A tyrosine in a loop near the target's N-terminus stood out at this site, cradled by side chains from both antibody chains. The target was a DUF4406 domain-containing protein from Ileibacterium valens, and the binder was an antibody Fv. All structures and binding effects were computed, not measured.

Target sequence: MNDSIKTNSYKQEGRSMKKNSMVYVASPLRGDIEGNLEKAKDYCRFVSFLGYIPICPHLFFTTFLNDEIEEERNRGICFGLNLLKKCEEIWVFGEQISEGMKEEIKLAEILDLPIQYFPEINREFVESIYELISR

Starting Fv, numbered sequentially along each chain: VH: DVQLQQSGAELVRPGASVKLSCKASGYDFTYFWVHWVKQTPVHGLEWIGAIYPYDGKTAYSQKFKGKATKTADKSSSTAYMELRSLTSEDSAVYYCTITIPGLDALFYWGQGTLVTVSS VL: DIVMTQSPKSMSMSVGERVTLSCKASENIDNYLSWYQQKPEQSPKLLIYGASNRFTGVPDRFTGSGSATDFTLTLSSVQAEDLADYYCGQFFSDPITFGAGTKLELK

Structure prediction before any mutation:
Amino acid sequence: MNDSIKTNSYKQEGRSMKKNSMVYVASPLRGDIEGNLEKAKDYCRFVSFLGYIPICPHLFFTTFLNDEIEEERNRGICFGLNLLKKCEEIWVFGEQISEGMKEEIKLAEILDLPIQYFPEINREFVESIYELISR
Amino acid sequence: DVQLQQSGAELVRPGASVKLSCKASGYDFTYFWVHWVKQTPVHGLEWIGAIYPYDGKTAYSQKFKGKATKTADKSSSTAYMELRSLTSEDSAVYYCTITIPGLDALFYWGQGTLVTVSS
Amino acid sequence: DIVMTQSPKSMSMSVGERVTLSCKASENIDNYLSWYQQKPEQSPKLLIYGASNRFTGVPDRFTGSGSATDFTLTLSSVQAEDLADYYCGQFFSDPITFGAGTKLELK
């Protein structure tokens, strides 16, 4: 395998994902929980505008599982890890990599799942991209 | 407004090196891949490679690996490409152009830099 | 490498004519095809991405179509300002590759 496919490729694995592929969205939660959930929504909007299905466990499961209840937290974690196994790639947003994100990245490495790193993007940028591509 | 301002034309001798620049404005430099494309009458548009300024990840066409080296300077919002061991085959217009990760088109292009290699 | 073959190499037209340009890929590239316009002494400009989506600011007379290996760019009514070279490019796999172009000339 030449280096353009594995180490120096523009495309992960040397080729594009198909549209409607599932992308695992990894982003912080701890700290400013409300602010981090709003950012996660923006990341998911970004992924969706590109034609992929965003899978963001902490954004999704916190709507009906209480993270403060140990049993419910463990259930959400278990569900998230199983969803990661079914995704085509993991996309990691933000410069601060939390301990939870490190575990997601570690599992992705074990699964040989492509990992892409993104800066913390904001709502204004996401909407500007939508305007460029949706006209 | 998004702009990519490229460095001026270069007249260089065979065997020399040249470093081209592409200064970005009107957007956050770390959000976009910067691509480099060569244009000649004989071969048309040829993709050289790309760099992602956020994390420094690079990609090269196999044809240009070893010929071209790409870097990015976040503090000046400028991408660079150095072409080494120049020959007449390297005479071309070189464009920088950008897209975001996950989009599959080159959205904005610089004005191009003409490189002429002659004795 | 995926080879992109464009036809015709050139064509002459009058204002108001309908023009169809062809781009064929040597392998299935799904819809990862883009079209670019290059006017004399200018840089390329994106017209169409994802085979059929117009980039912002591109006039409605430009229509992209096709999938897999066969793609077309149609100008429904050519205007004087459309005099340019037109390139297709694939973004399915590395290296990114382009067609040789079609030159559109005014009669």

Binder residues are marked VH or VL, and unmarked residues belong to the target. The cradled tyrosine was Tyr10. Elsewhere, VH met the strand around Phe118, and both chains met the helix carrying Leu132 and Ile133.

The first candidate combined VH Thr58Ile, at a position grazing Thr7 and Asn8, with VH Leu103Phe, where the CDR-H3 leucine lay against Leu50. The pair was expected to enhance affinity and became the running best. VH Ile58 stayed peripheral, while VH Phe103 reached Ile133 as well as Leu50. The larger ring plausibly bridged these hydrophobic helix residues, although neither swap was tried alone.

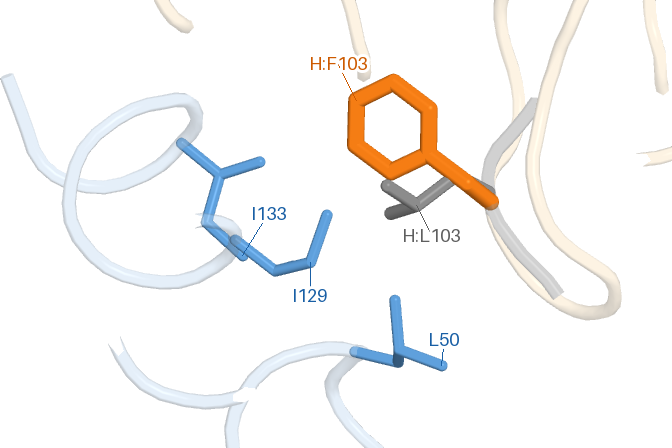
VH Leu103Phe is shown near Leu50, Ile129 and Ile133, with the old side chain gray, the new one orange and target residues blue. Each close-up shows one of several predicted models, with close polar atoms joined by dashes; the text follows the consensus of the predictions, so the two can differ.

Next came VH Tyr31Ile and VH Tyr54Phe. The first tyrosine rested on Pro119, Ile121 and Phe125, and the second on Glu95 and Tyr117 to Pro119. They hydrogen-bonded to the backbones of Glu120 and Phe118, respectively. Predicted binding was essentially unchanged, and the swaps were not kept. Both bonds disappeared but the packing survived, suggesting that nonpolar contact mattered more here than the hydroxyls.

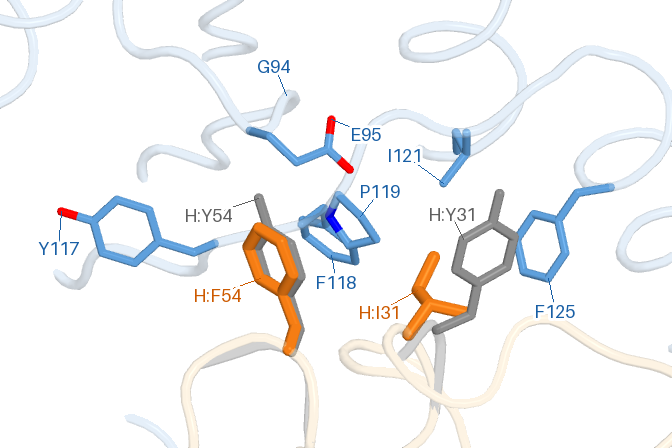
VH Tyr31Ile and Tyr54Phe are shown with Glu95, Tyr117 to Pro119, Ile121 and Phe125.

The third candidate carried VH Asp104Ser and VL Phe55Arg, Phe92Tyr and Ser93Met. VH Asp104 had skimmed Lys19, and VL Phe55 had covered Leu132. VL Phe92 and Ser93 had flanked Arg15, hydrogen-bonding to Ser16 and the Gly14 backbone, respectively. This set was predicted to diminish binding sharply, and no reliable pose emerged. A charge beside hydrophobic Leu132 was one possible cause among several.

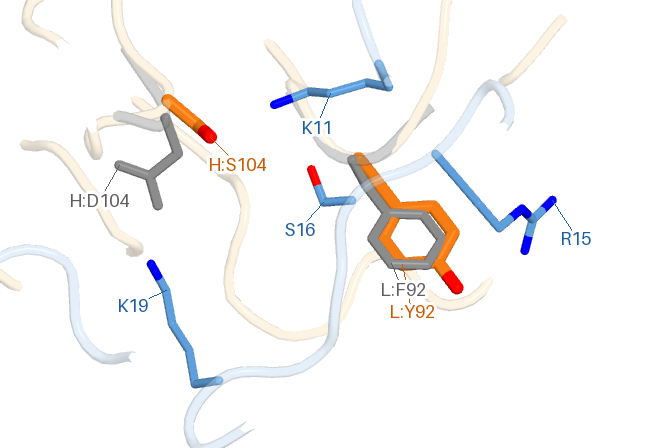
VL Phe92Tyr and VH Asp104Ser are laid onto the earlier design's pose near Lys11, Arg15, Ser16 and Lys19.

VL Phe92Tyr was then paired with VL Tyr32Trp, whose original ring touched Ser16, Met17 and Lys19 and bonded to target Tyr52 and the Met17 backbone. Expected affinity held level, leaving the running best in place. VL Trp32 kept only the Met17 contacts, and VL Tyr92 merely brushed Arg15. The pose shifted, and VH Trp33 and His35 left Tyr10. A new bond from the VH Gly102 backbone to target Tyr52 may have partly compensated.

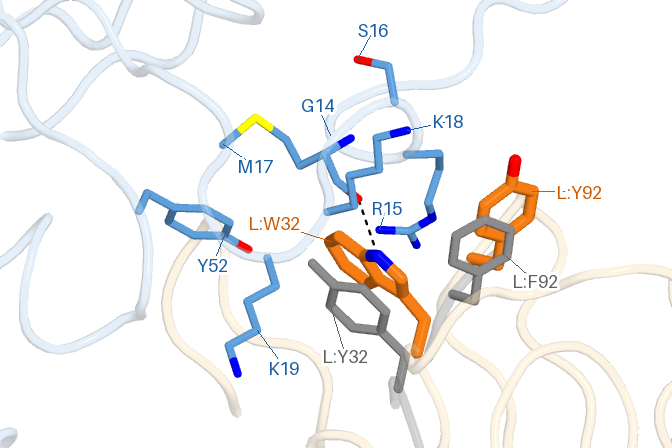
VL Tyr32Trp and Phe92Tyr are shown with Gly14 to Lys19 and target Tyr52.

The fifth candidate revisited VH Tyr54Phe on the Phe118 strand, adding VL Tyr32His beside Ser16 and Met17 and VL Thr56Tyr against Leu132. It was predicted to boost binding, and all three swaps were carried forward. VH Phe54 retained its packing, VL His32 kept the Met17 backbone bond, and VL Tyr56 preserved packing and a backbone bond with Leu132. VH Tyr52 now packed against Tyr117 and VH Asp104 bonded to Ser16, although several other hydrogen bonds vanished. The gain could not be assigned to one swap.

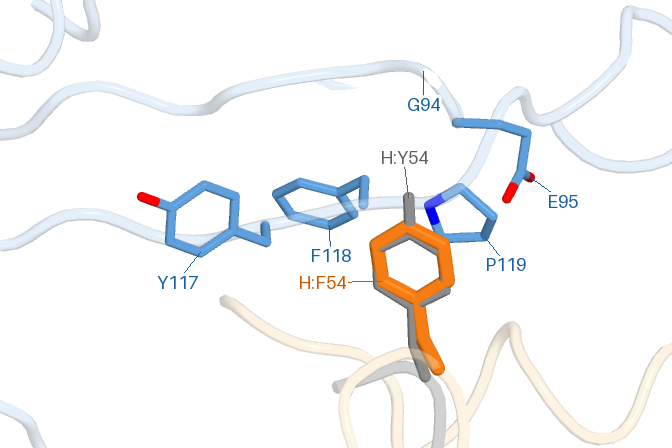
VH Tyr54Phe is shown with Gly94, Glu95 and Tyr117 to Pro119.

The reversions VH Phe54Tyr, on the strand, and VH Ile58Thr, near Thr7, were next combined with VH Phe103Gln, over Leu50 and Ile133, and VL Asn53Thr, which had no stable partner. Expected affinity fell steeply, and the complex could not be modelled with confidence. Since both reversions restored starting residues, the polar glutamine on a hydrophobic patch was the likeliest suspect.

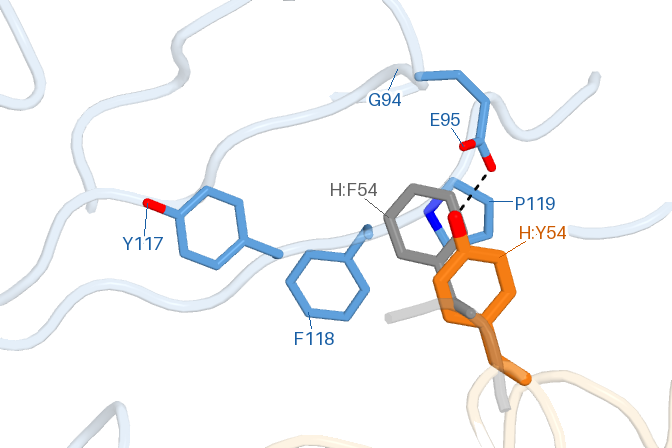
VH Phe54Tyr is shown beside Glu95 and Tyr117 to Pro119.

In the seventh candidate, VH Phe54Tyr accompanied VH Tyr52Ser, at a residue that packed on Tyr117 and bonded to its backbone. These CDR-H2 swaps were expected to reduce affinity greatly and gave no dependable pose. Tyrosine had been tolerated at VH 54 before, so the likelier cause was serine's inability to replace the ring and reach of VH Tyr52.

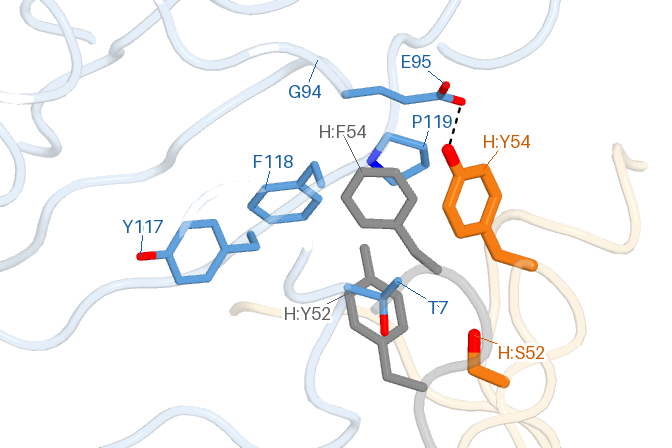
VH Tyr52Ser and Phe54Tyr are shown with Thr7, Glu95 and Tyr117 to Pro119.

VH Ile58Phe, VH Phe107Val and VL Phe55Met followed. The isoleucine had lightly touched Ile5, Thr7 and Asn8, both phenylalanines had contacted Leu132, and VH Phe107 had also reached Ile129. A large loss of binding was predicted. VH Val107 and VL Met55 still met Leu132, but the valine fell short of Ile129, and VH Phe58 remained marginal. Thinner helix coverage may have contributed, as may the loss of the VH Tyr60 backbone bond to Asn8 and of VH Tyr52 packing on Tyr117.

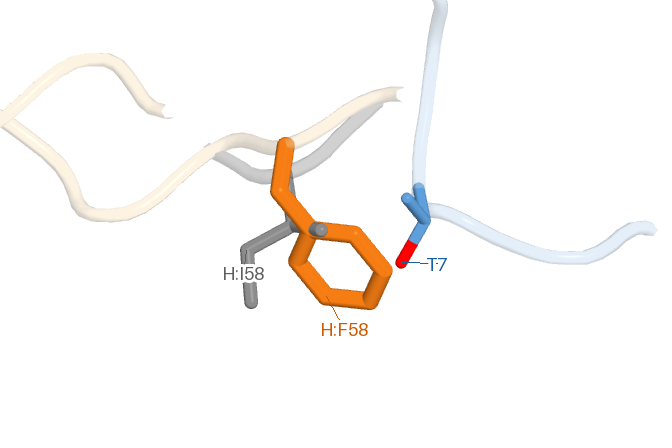
VH Ile58Phe is shown next to Thr7.

The ninth candidate comprised VH Tyr108Arg and VL Tyr49Lys, Asn53Thr and Phe55Leu. VH Tyr108 and VL Phe55 had lain against Leu132, VL Tyr49 had packed on Ile133 and bonded to its backbone, and VL Asn53 had been free. The combination was expected to enhance affinity and became the running best. VL Lys49 and Thr53 both contacted Ile133, VL Leu55 held Leu132, and VH Arg108 made no lasting contact. VH Tyr27 gained packing on Glu124 and Phe125 and a bond to Ser128. Shedding bulky rings may have let the Fv settle along more of this helix.

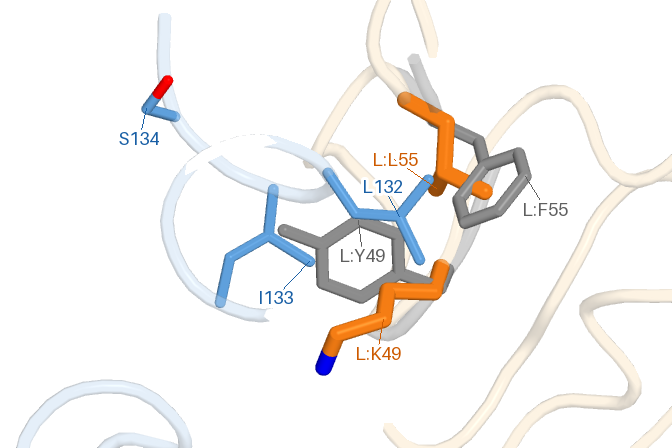
VL Tyr49Lys and Phe55Leu are shown with Leu132, Ile133 and Ser134.

The tenth candidate made VH Tyr52Phe at Tyr117, VH Ile58Thr near Thr7 to Ser9, and VL His32Phe at Ser16 and Met17. It also made VH Phe103Glu, where the ring spanned Leu50, Leu132 and Ile133. Binding was predicted to diminish markedly, and the pose became uncertain. Burying a carboxylate in that patch would probably be costly, though VH 52 and VL 32 also lost their hydrogen-bonding groups.

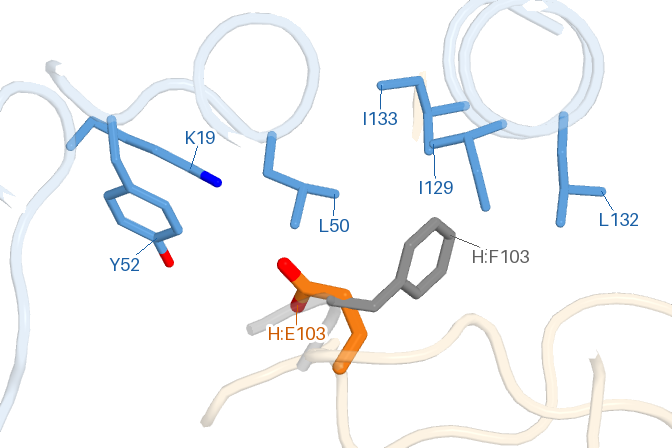
VH Phe103Glu is shown with Leu50, Ile129, Leu132 and Ile133.

VH Tyr31Ile returned with VL Arg54Leu and Leu55Gly. The tyrosine now bonded to Asn122 while resting on Pro119, Ile121 and Phe125. The arginine grazed Leu132 and Ile133, and the leucine covered Leu132. The swaps were expected to reduce affinity. VH Ile31 traded Ile121 and Asn122 for Phe46 and Phe118, VL Leu54 met Arg135, and VL Gly55 lost contact. VH Tyr27 also left Glu124 and Ser128. Isoleucine had been tolerated at VH 31 earlier, so the loosened hold on the helix may have mattered more.

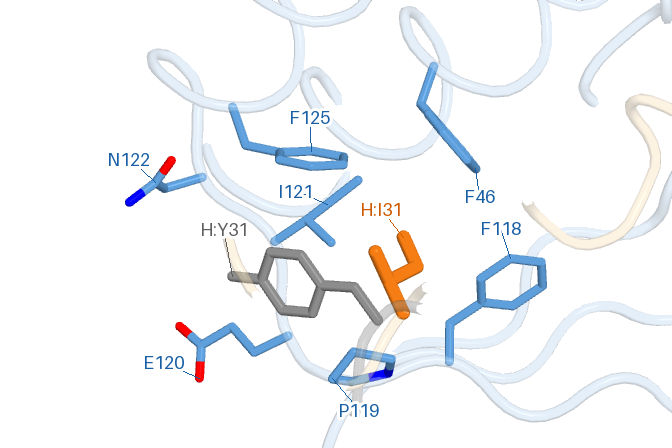
VH Tyr31Ile is shown with Phe46, Phe118 to Asn122 and Phe125.

The twelfth candidate applied VH Tyr31Ser and Phe54Ala to the rings flanking Pro119, plus VL Ser93Met, where serine skimmed Lys11, Gly14 and Arg15. Predicted binding dropped severely, with no trustworthy pose. The two small VH side chains probably could not cover the surface around Pro119, although VL Met93 had also appeared in an earlier poorly modelled candidate.

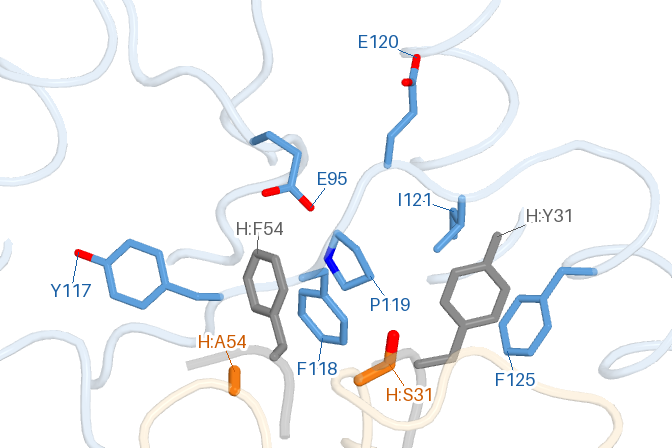
VH Tyr31Ser and Phe54Ala are shown with Glu95, Tyr117 to Ile121 and Phe125.

The same two rings were then changed by VH Tyr31Leu and Phe54Tyr, alongside VH Phe103Gln on the Leu50 patch. This candidate was expected to reduce affinity substantially. VH Leu31 and Tyr54 still packed, but the Asn122 bonds were gone. VH Gln103 kept Leu50 and bonded to target Tyr52 while abandoning Leu132 and Ile133. The pose moved and VH Tyr27 disengaged. Apparently a polar bond was a poor exchange for hydrophobic coverage.

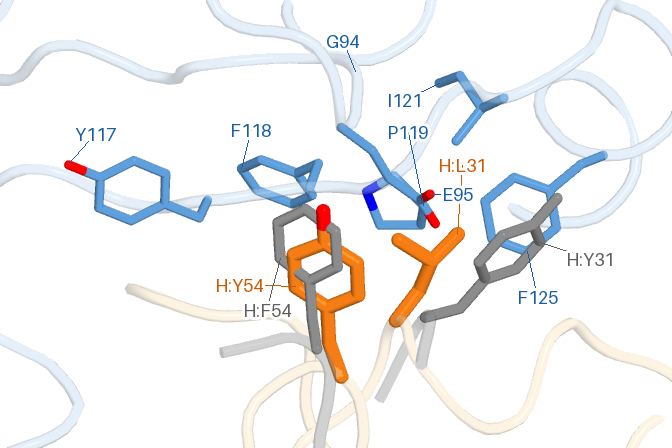
VH Tyr31Leu and Phe54Tyr are shown with Glu95, Tyr117 to Pro119, Ile121 and Phe125.

The fourteenth candidate joined VH Tyr31Val, at the Pro119 to Phe125 surface, with VL Asp30Tyr, Lys49Val and Phe92Glu. These VL residues had respectively formed a salt bridge with Lys18, contacted Ile133, and engaged Arg15 and Ser16. The set was predicted to diminish binding strongly. VH Val31 retained only Pro119 and Phe125, VL Tyr30 and Val49 lost their partners, and VL Glu92 made only glancing contacts. VH Tyr27 again left the helix, so the cost was probably spread across the interface.

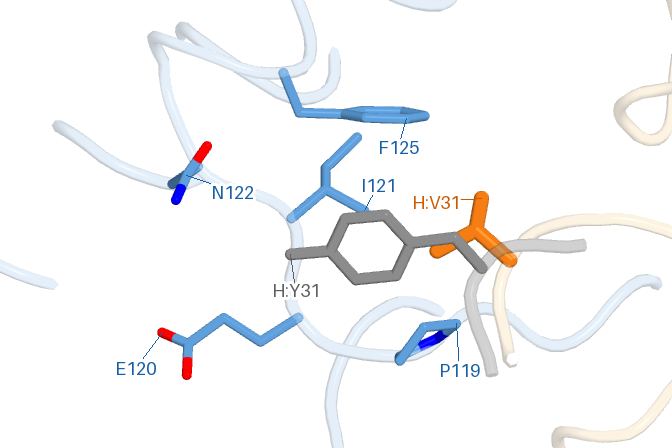
VH Tyr31Val is shown with Pro119 to Asn122 and Phe125.

The ninth candidate was the best overall, with a confidently modelled interface and much stronger predicted binding than the start. It carried VH Tyr54Phe, Thr58Ile, Leu103Phe and Tyr108Arg, and VL Tyr32His, Tyr49Lys, Asn53Thr, Phe55Leu and Thr56Tyr.

Final Fv: VH: DVQLQQSGAELVRPGASVKLSCKASGYDFTYFWVHWVKQTPVHGLEWIGAIYPFDGKIAYSQKFKGKATKTADKSSSTAYMELRSLTSEDSAVYYCTITIPGFDALFRWGQGTLVTVSS VL: DIVMTQSPKSMSMSVGERVTLSCKASENIDNHLSWYQQKPEQSPKLLIKGASTRLYGVPDRFTGSGSATDFTLTLSSVQAEDLADYYCGQFFSDPITFGAGTKLELK

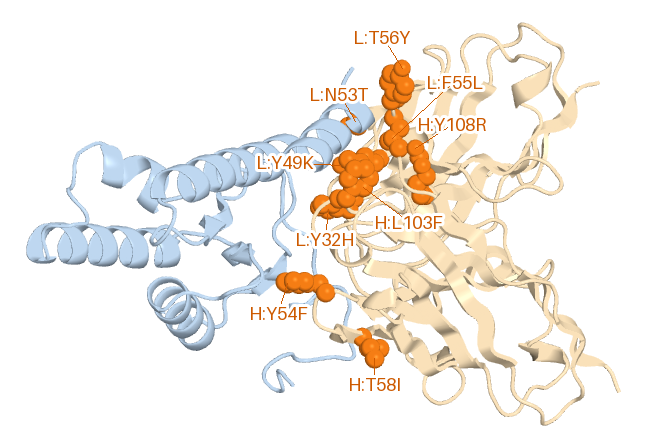
The final complex is shown with the target pale blue, the binder pale orange and side chains that differ from the start as orange spheres.

Overall, the predictions favored hydrophobic coverage of Leu50, Leu132 and Ile133, with phenylalanine at VH 103 and 107 and leucine at VL 55. They favored aromatics at VH 52 and 54 along Tyr117 to Pro119, with a hydroxyl at VH 52 but no need for one at VH 54. A bulky side chain at VH 31, tyrosine in the best design, covered Pro119 and Phe125, with VH Tyr27 extending the contact along the helix. That design also kept the Tyr10 cradle, including VH Trp33, His35 and Trp47 and VL Ile96, and paired VH Asp104 and VL Asp30 with Lys11 and Lys18. Although swaps were never isolated, the predictions argued against polar or charged residues at VH 103, arginine or glycine at VL 55, and small side chains at VH 31, 52, 54 and 107.